The target is an Aip3p/Bud6 N-terminal domain-containing protein from Boletales.

Target sequence: MQSRSGYLYTNGVRQHSLGYRPDVAAAVQNLLVSTKQIQESLQRWGAHQASEDQVSDCYVQFGAQFNATVEAFTYYNIDTSDISQVPSRLRNVLEDCLGEDPSPQALAEYMPDVRQLLYDLLQGIRAKQAAWRTASGRSGSSTVSSDSY

Starting binder sequence: DVEEELLEIYLNFRDPRDLRRAFRRLLRRKLNEEDEEEEDEEEDDEAERYARFRRRIRKMKRLRRKYKAKFAAVILRNAPDGFDPAEVYELLNL

In silico complex, binder last:
Amino acid sequence: MQSRSGYLYTNGVRQHSLGYRPDVAAAVQNLLVSTKQIQESLQRWGAHQASEDQVSDCYVQFGAQFNATVEAFTYYNIDTSDISQVPSRLRNVLEDCLGEDPSPQALAEYMPDVRQLLYDLLQGIRAKQAAWRTASGRSGSSTVSSDSY
Amino acid sequence: DVEEELLEIYLNFRDPRDLRRAFRRLLRRKLNEEDEEEEDEEEDDEAERYARFRRRIRKMKRLRRKYKAKFAAVILRNAPDGFDPAEVYELLNL
């Protein structure tokens, strides 16, 4: 109704998938990439080869990928409450770390905490992928397998 | 009374990591106190939330410089005779 007098053009309307189905596998893959980028940028920060702003940009990307992943799992009714605090806990560690002058010593103090948080996230993600495959893998698989079948 | 709290941290730490962890908790408390005076509550925009993150890092750098200097002074005033002042750098990761 918002669009104006476009009422004339019904023939140009393509049949579109009205069901938006999130691509969980892509979201998880993008999230995994973002976790590696955070760790790499933080290592470079400790070596004076990246700024705290560059690490912050990686965290922003991680946050976006995390949100997309949670939305995808939520669409399939998979509970994500066990990982919901990872972004805020990671933010707190990064705030502490990037508040220091870059050095190998600062990196060594905080990187174990970063790695533990990301490890816990990945374990939670693996469990949710298994649940996703059960909830939709047969449906998504039968969509793709049916076409190949 | 930040100096009194810094003195308690110095007098009660068991190892340098413990001391740095206690100092970090104080810095986080100070950061959160500064953030409470900002009423910019509610931005659900992810870009605004991450802009706040960058601001918090800048605030943390400033707070860390301020309170590191105070902590170094507290340590130097209360260290035993013969304490090497260069060890303050290692203790505080200067």

Everything said here about structures and binding comes from computed predictions, not from measurements.

Problem: What happens when binder aspartate 1 changes to serine and, in helix 3, tyrosine 50 to leucine and arginine 52 to tyrosine?

Solution: The trio is predicted to stabilize the complex and becomes the running best. Tyr50 rested against target Val60, whereas Leu50 also reaches Ser56 and Asp57. Tyr52 grazes target Arg91, where arginine made no lasting contact, and position 1 stays unengaged. Binder Arg54 gains a hydrogen bond to the target's Asp53 backbone, while binder Ile57 leaves Glu95. Leucine may fit better, but no mutation can be credited alone.

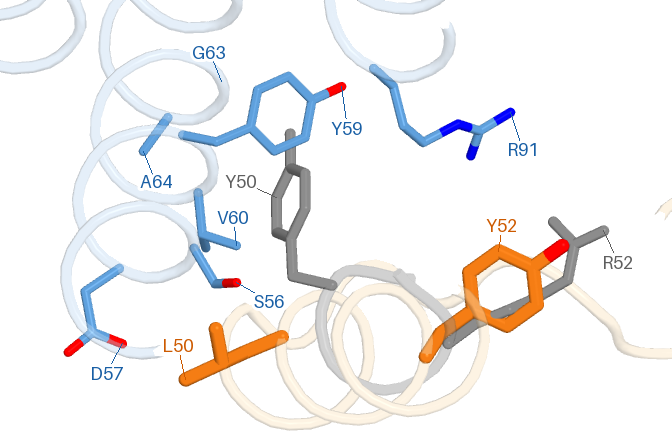
Tyrosine 50 to leucine and arginine 52 to tyrosine near target Ser56, Asp57, Val60 and Arg91, with old side chains gray, new ones orange and target residues blue. Each close-up shows one of several predicted models, with close polar atoms joined by dashes; the description keeps to bonds found in a majority of the models.

Problem: How does the binder fare with arginine 20 to histidine and arginine 24 to tyrosine in helix 2, plus leucine 50 to threonine?

Solution: It comes out behind in the prediction. Both arginines give up salt bridges to target Glu109, their replacements meeting Glu100 instead, and Thr50 only brushes Asp57 and Val60. Binder Arg28 also loses its bonds to Asn92 and Glu95. These losses apparently outweigh new contacts elsewhere.

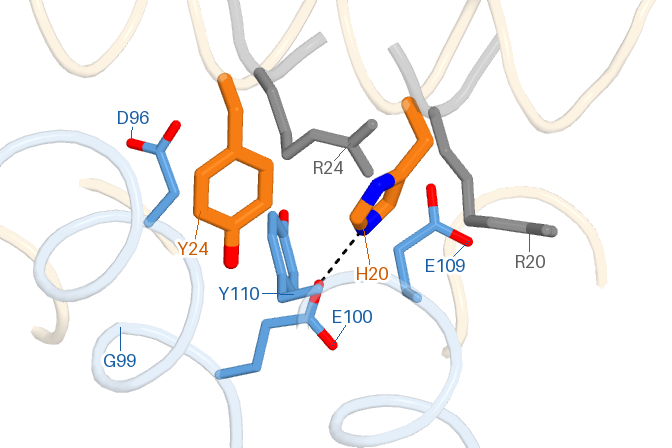
Arginine 20 to histidine and arginine 24 to tyrosine, with target Asp96, Glu100, Glu109 and Tyr110.

Problem: What does arginine 54 to tyrosine do in helix 3?

Solution: This mutation is expected to reduce affinity. Arg54 forms salt bridges with target Asp53 and Asp57. Tyrosine lies against Asp53 and Ser56 and hydrogen-bonds to Asp57, but a neutral ring probably compensates poorly for the lost charge pairing.

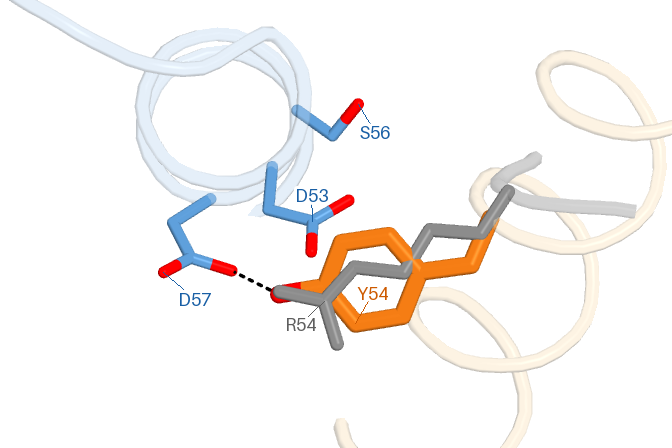
Arginine 54 to tyrosine beside target Asp53, Ser56 and Asp57.

Problem: What follows from arginine 24 to glutamate and leucine 31 to asparagine in helix 2, with lysine 61 to methionine in helix 3?

Solution: The step is predicted to destabilize the complex severely, leaving no reliable binding geometry. Leu31 only skimmed target Glu95, but Arg24 paired with Glu109 and Lys61 with Glu52. Introducing an acid among acids and removing the lysine's charge are both plausible causes.

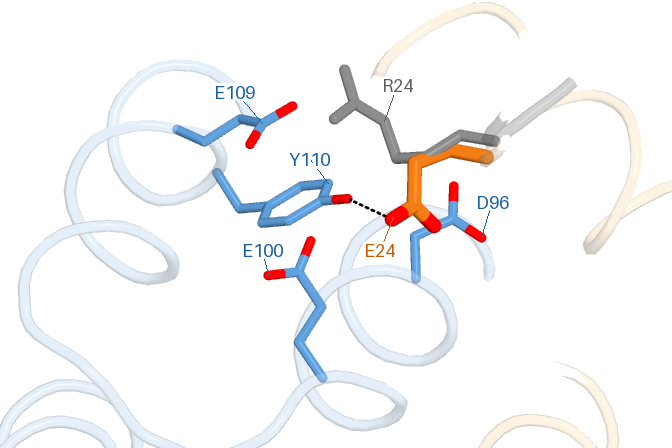
Arginine 24 to glutamate near target Asp96, Glu109 and Tyr110.

Problem: Does leucine 94 to alanine, at the binder's C-terminus, matter?

Solution: The prediction is essentially unchanged, so the running best stays. A faint contact with target Glu100 gives way to alanine resting against Glu109, suggesting an adaptable chain end.

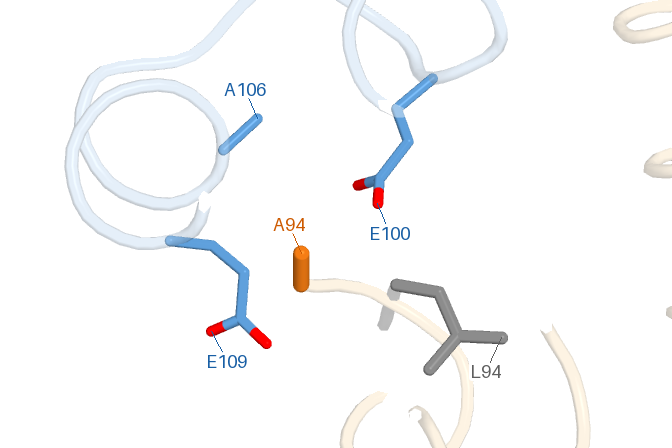
Leucine 94 to alanine with target Glu100, Ala106 and Glu109.

Problem: What about arginine 20 to isoleucine, lysine 61 to leucine and leucine 94 to valine together?

Solution: This design falls far behind in the prediction and cannot be placed dependably on the target. Hydrophobic side chains cannot reproduce the salt bridges from Arg20 to target Glu109 and from Lys61 to Glu52, though each mutation's share is unknown.

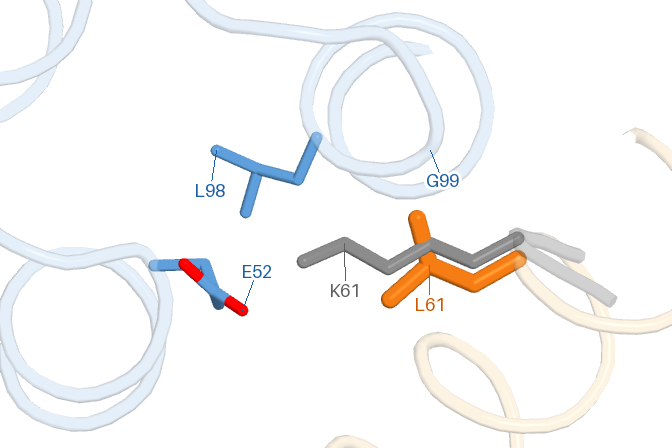
Lysine 61 to leucine near target Glu52, Leu98 and Gly99.

Problem: How does the binder respond to leucine 94 to asparagine?

Solution: Predicted affinity holds about level, and the mutation is not kept. Asparagine lightly touches target Gln105 and Glu109 instead of Glu100. With alanine also tolerated, this terminal side chain seems to contribute little.

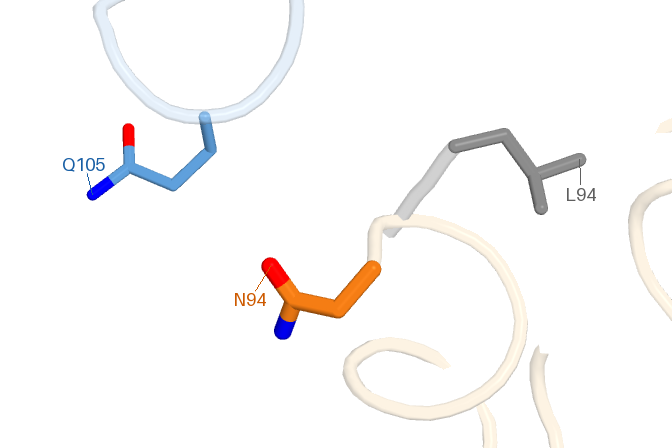
Leucine 94 to asparagine near target Gln105, with the old binder overlaid on the new pose.

Problem: What comes of glutamate 46 to glutamine in helix 3?

Solution: The design comes out about even in the prediction, leaving the running best in place. Glutamine keeps glutamate's contact with target Val60 and adds a hydrogen bond to Gln61, which may merely replace one to water.

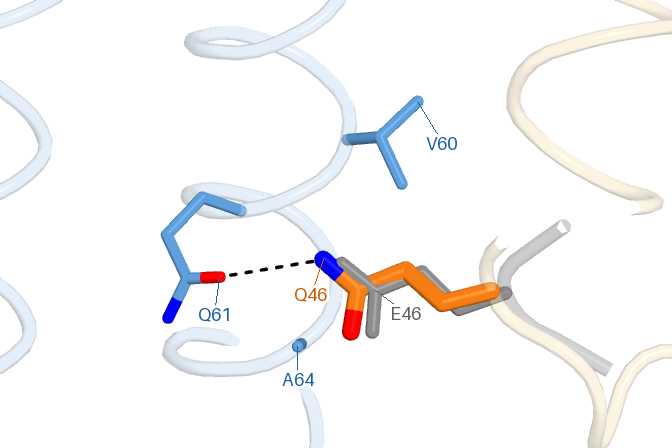
Glutamate 46 to glutamine beside target Val60, Gln61 and Ala64.

Problem: What is the effect of lysine 61 to asparagine alone?

Solution: It is expected to reduce affinity sharply, and no trustworthy arrangement emerges. Lys61 bridges to target Glu52 while lying against Gly99. The short, neutral asparagine presumably lacks the reach and charge to do both.

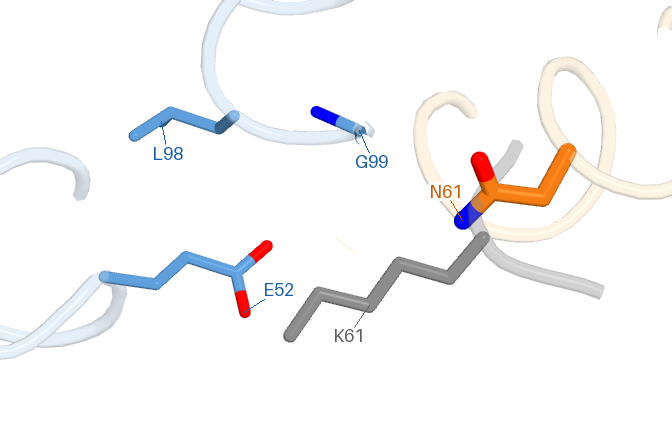
Lysine 61 to asparagine near target Glu52, Leu98 and Gly99.

Problem: Where do leucine 50 to glutamine, arginine 54 to isoleucine and arginine 64 to histidine, all in helix 3, leave the design?

Solution: Predicted stability is about the same, and none is carried forward. Gln50 retains only target Val60, and Ile54 touches Asp53 and Ser56 without arginine's salt bridges. His64 sits against Gly99 and Glu100, while binder Lys68 takes over the salt bridge to Glu100. Gains and losses may cancel.

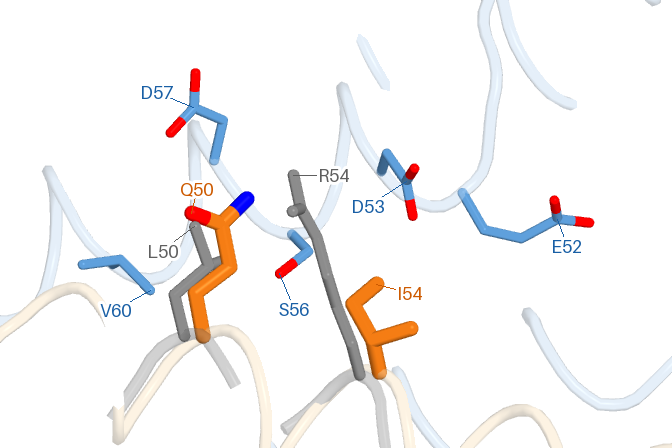
Leucine 50 to glutamine and arginine 54 to isoleucine, with target Asp53, Ser56, Asp57 and Val60.

Problem: How does lysine 61 to valine compare with the running best?

Solution: It is predicted to destabilize the complex greatly. Valine touches target Glu52, but the salt bridge and the Gly99 contact disappear. Methionine, leucine, asparagine and valine all accompany large setbacks here, the last two unaided, suggesting that lysine's long, charged side chain matters.

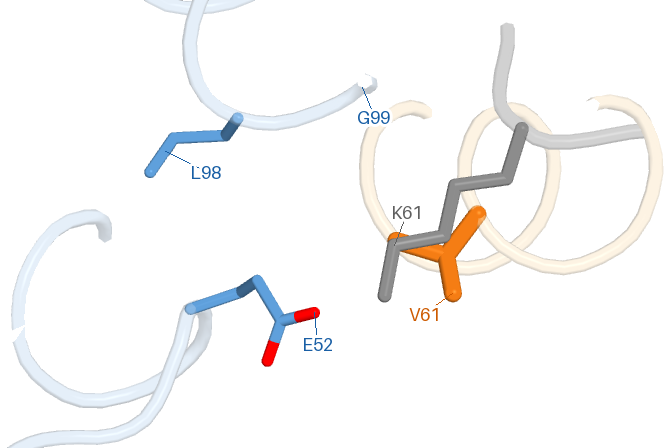
Lysine 61 to valine with target Glu52, Leu98 and Gly99.

Problem: What results from arginine 28 to tyrosine in helix 2, with phenylalanine 53 to tryptophan and arginine 54 to asparagine in helix 3?

Solution: Expected affinity drops steeply, and the binder's placement becomes uncertain. Arg28 bonded to target Asn92, Glu95 and Asp96, and Arg54 to Asp53 and Asp57. Phe53 nestled among Ser56, Tyr59, Arg91 and Glu95. Lost charges, crowding by the larger ring, or both could be responsible.

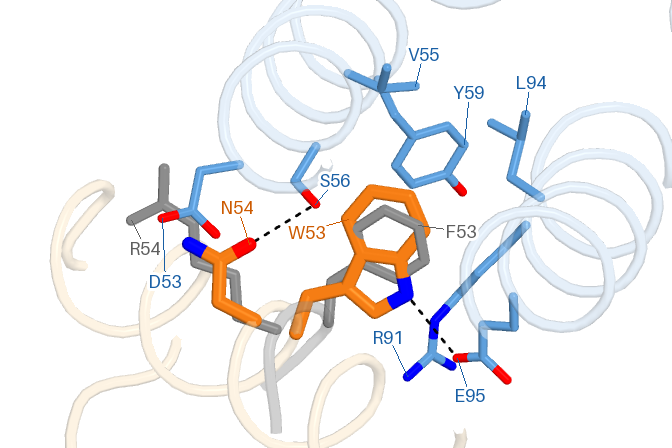
Phenylalanine 53 to tryptophan and arginine 54 to asparagine amid target Asp53, Ser56, Tyr59, Arg91 and Glu95.

Problem: And what of arginine 24 to lysine, arginine 54 to glutamine and isoleucine 57 to glycine?

Solution: The combination comes out far behind in the prediction, without a credible docked structure. Lysine preserves the charge facing target Glu109, but glutamine cannot form Arg54's salt bridges. Glycine removes the side chain that met target Leu98 and may loosen helix 3. Their effects cannot be separated.

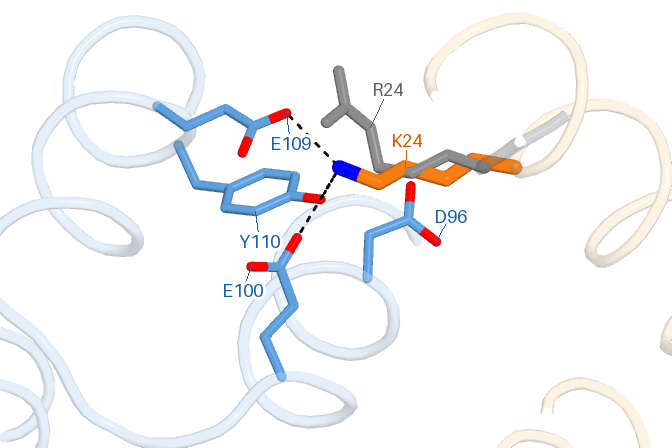
Arginine 24 to lysine near target Asp96, Glu109 and Tyr110.

Problem: What does arginine 24 to glutamine do by itself?

Solution: It is expected to enhance affinity, giving a new running best. Glutamine surrenders the salt bridge to target Glu109 but stays against Asp96 and Tyr110 and now hydrogen-bonds to both. Binder Arg21 gains a salt bridge to Asp113, and Ile57 regains Glu95. A well-placed amide apparently serves better here than arginine's charge.

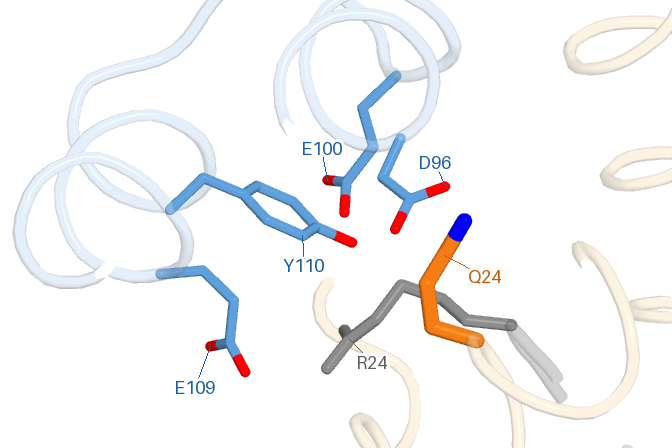
Arginine 24 to glutamine with target Asp96, Glu109 and Tyr110.

Problem: How does arginine 64 to asparagine play out?

Solution: This step comes out ahead in the prediction and joins the running best. Arg64 lay against target Glu100 and paired with its charge, whereas asparagine only grazes Gly99 and Glu100. Binder Lys68 supplies the salt bridge instead, as it did with histidine at 64, so a smaller residue may clear its way.

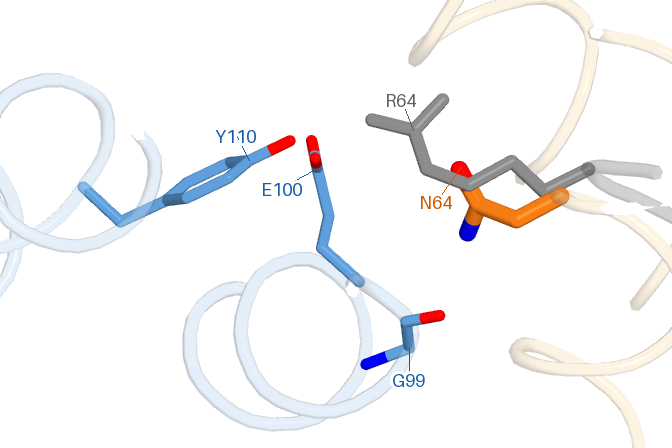
Arginine 64 to asparagine beside target Gly99, Glu100 and Tyr110.

Problem: What happens with valine 2 to glutamate in helix 1?

Solution: The mutation is predicted to destabilize the complex and is dropped. Neither residue contacts the target consistently. Binder Arg21 loses Asp113 and Gln24 no longer lies against Tyr110, while Lys61 settles against Glu52. The contacts do not explain how position 2 causes this.

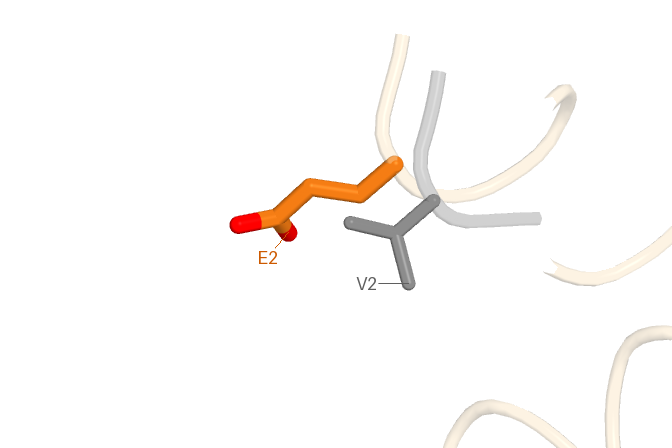
Valine 2 to glutamate, with no target residue close enough to be drawn.

The best design overall carries aspartate 1 to serine, arginine 24 to glutamine, tyrosine 50 to leucine, arginine 52 to tyrosine and arginine 64 to asparagine. It comes out far ahead of the start in the prediction, with a confidently modelled interface.

Final sequence: SVEEELLEIYLNFRDPRDLRRAFQRLLRRKLNEEDEEEEDEEEDDEAERLAYFRRRIRKMKRLNRKYKAKFAAVILRNAPDGFDPAEVYELLNL

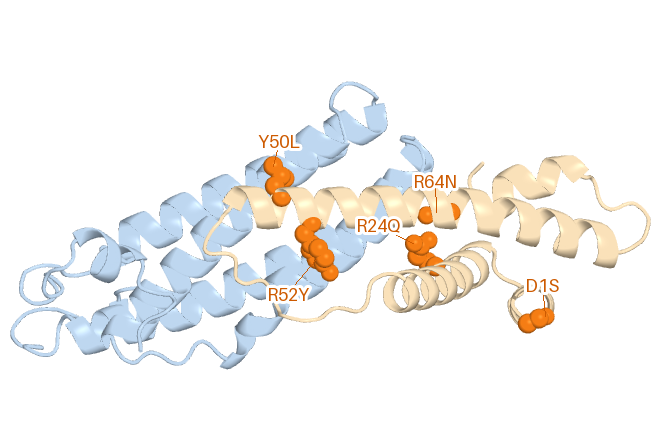
The whole final complex, with the target pale blue, the binder pale orange and the mutated side chains as orange spheres.

The predictions favor long, positive side chains on helices 2 and 3 facing this acidic target surface. Binder Lys61, paired with target Glu52, has the strongest support, followed by Arg54 with Asp53 and Asp57. Binder Arg20, Arg21, Arg28, Arg56 and Lys68 meet further acids, though none is tested alone.

Between these charges, the modelled interface uses hydrophobic side chains: binder Leu50 at target Val60, Phe53 at Tyr59, Ile57 at Leu98 and Met60 at Gly99. Neutral amides are favored over arginine at binder position 24, bonding to target Asp96 and Tyr110, and at 64, beside Glu100.

The predictions argue against removing the charge at binder position 61, tyrosine at 54 and glutamate at 2, while the single mutations at 46 and 94 make little difference.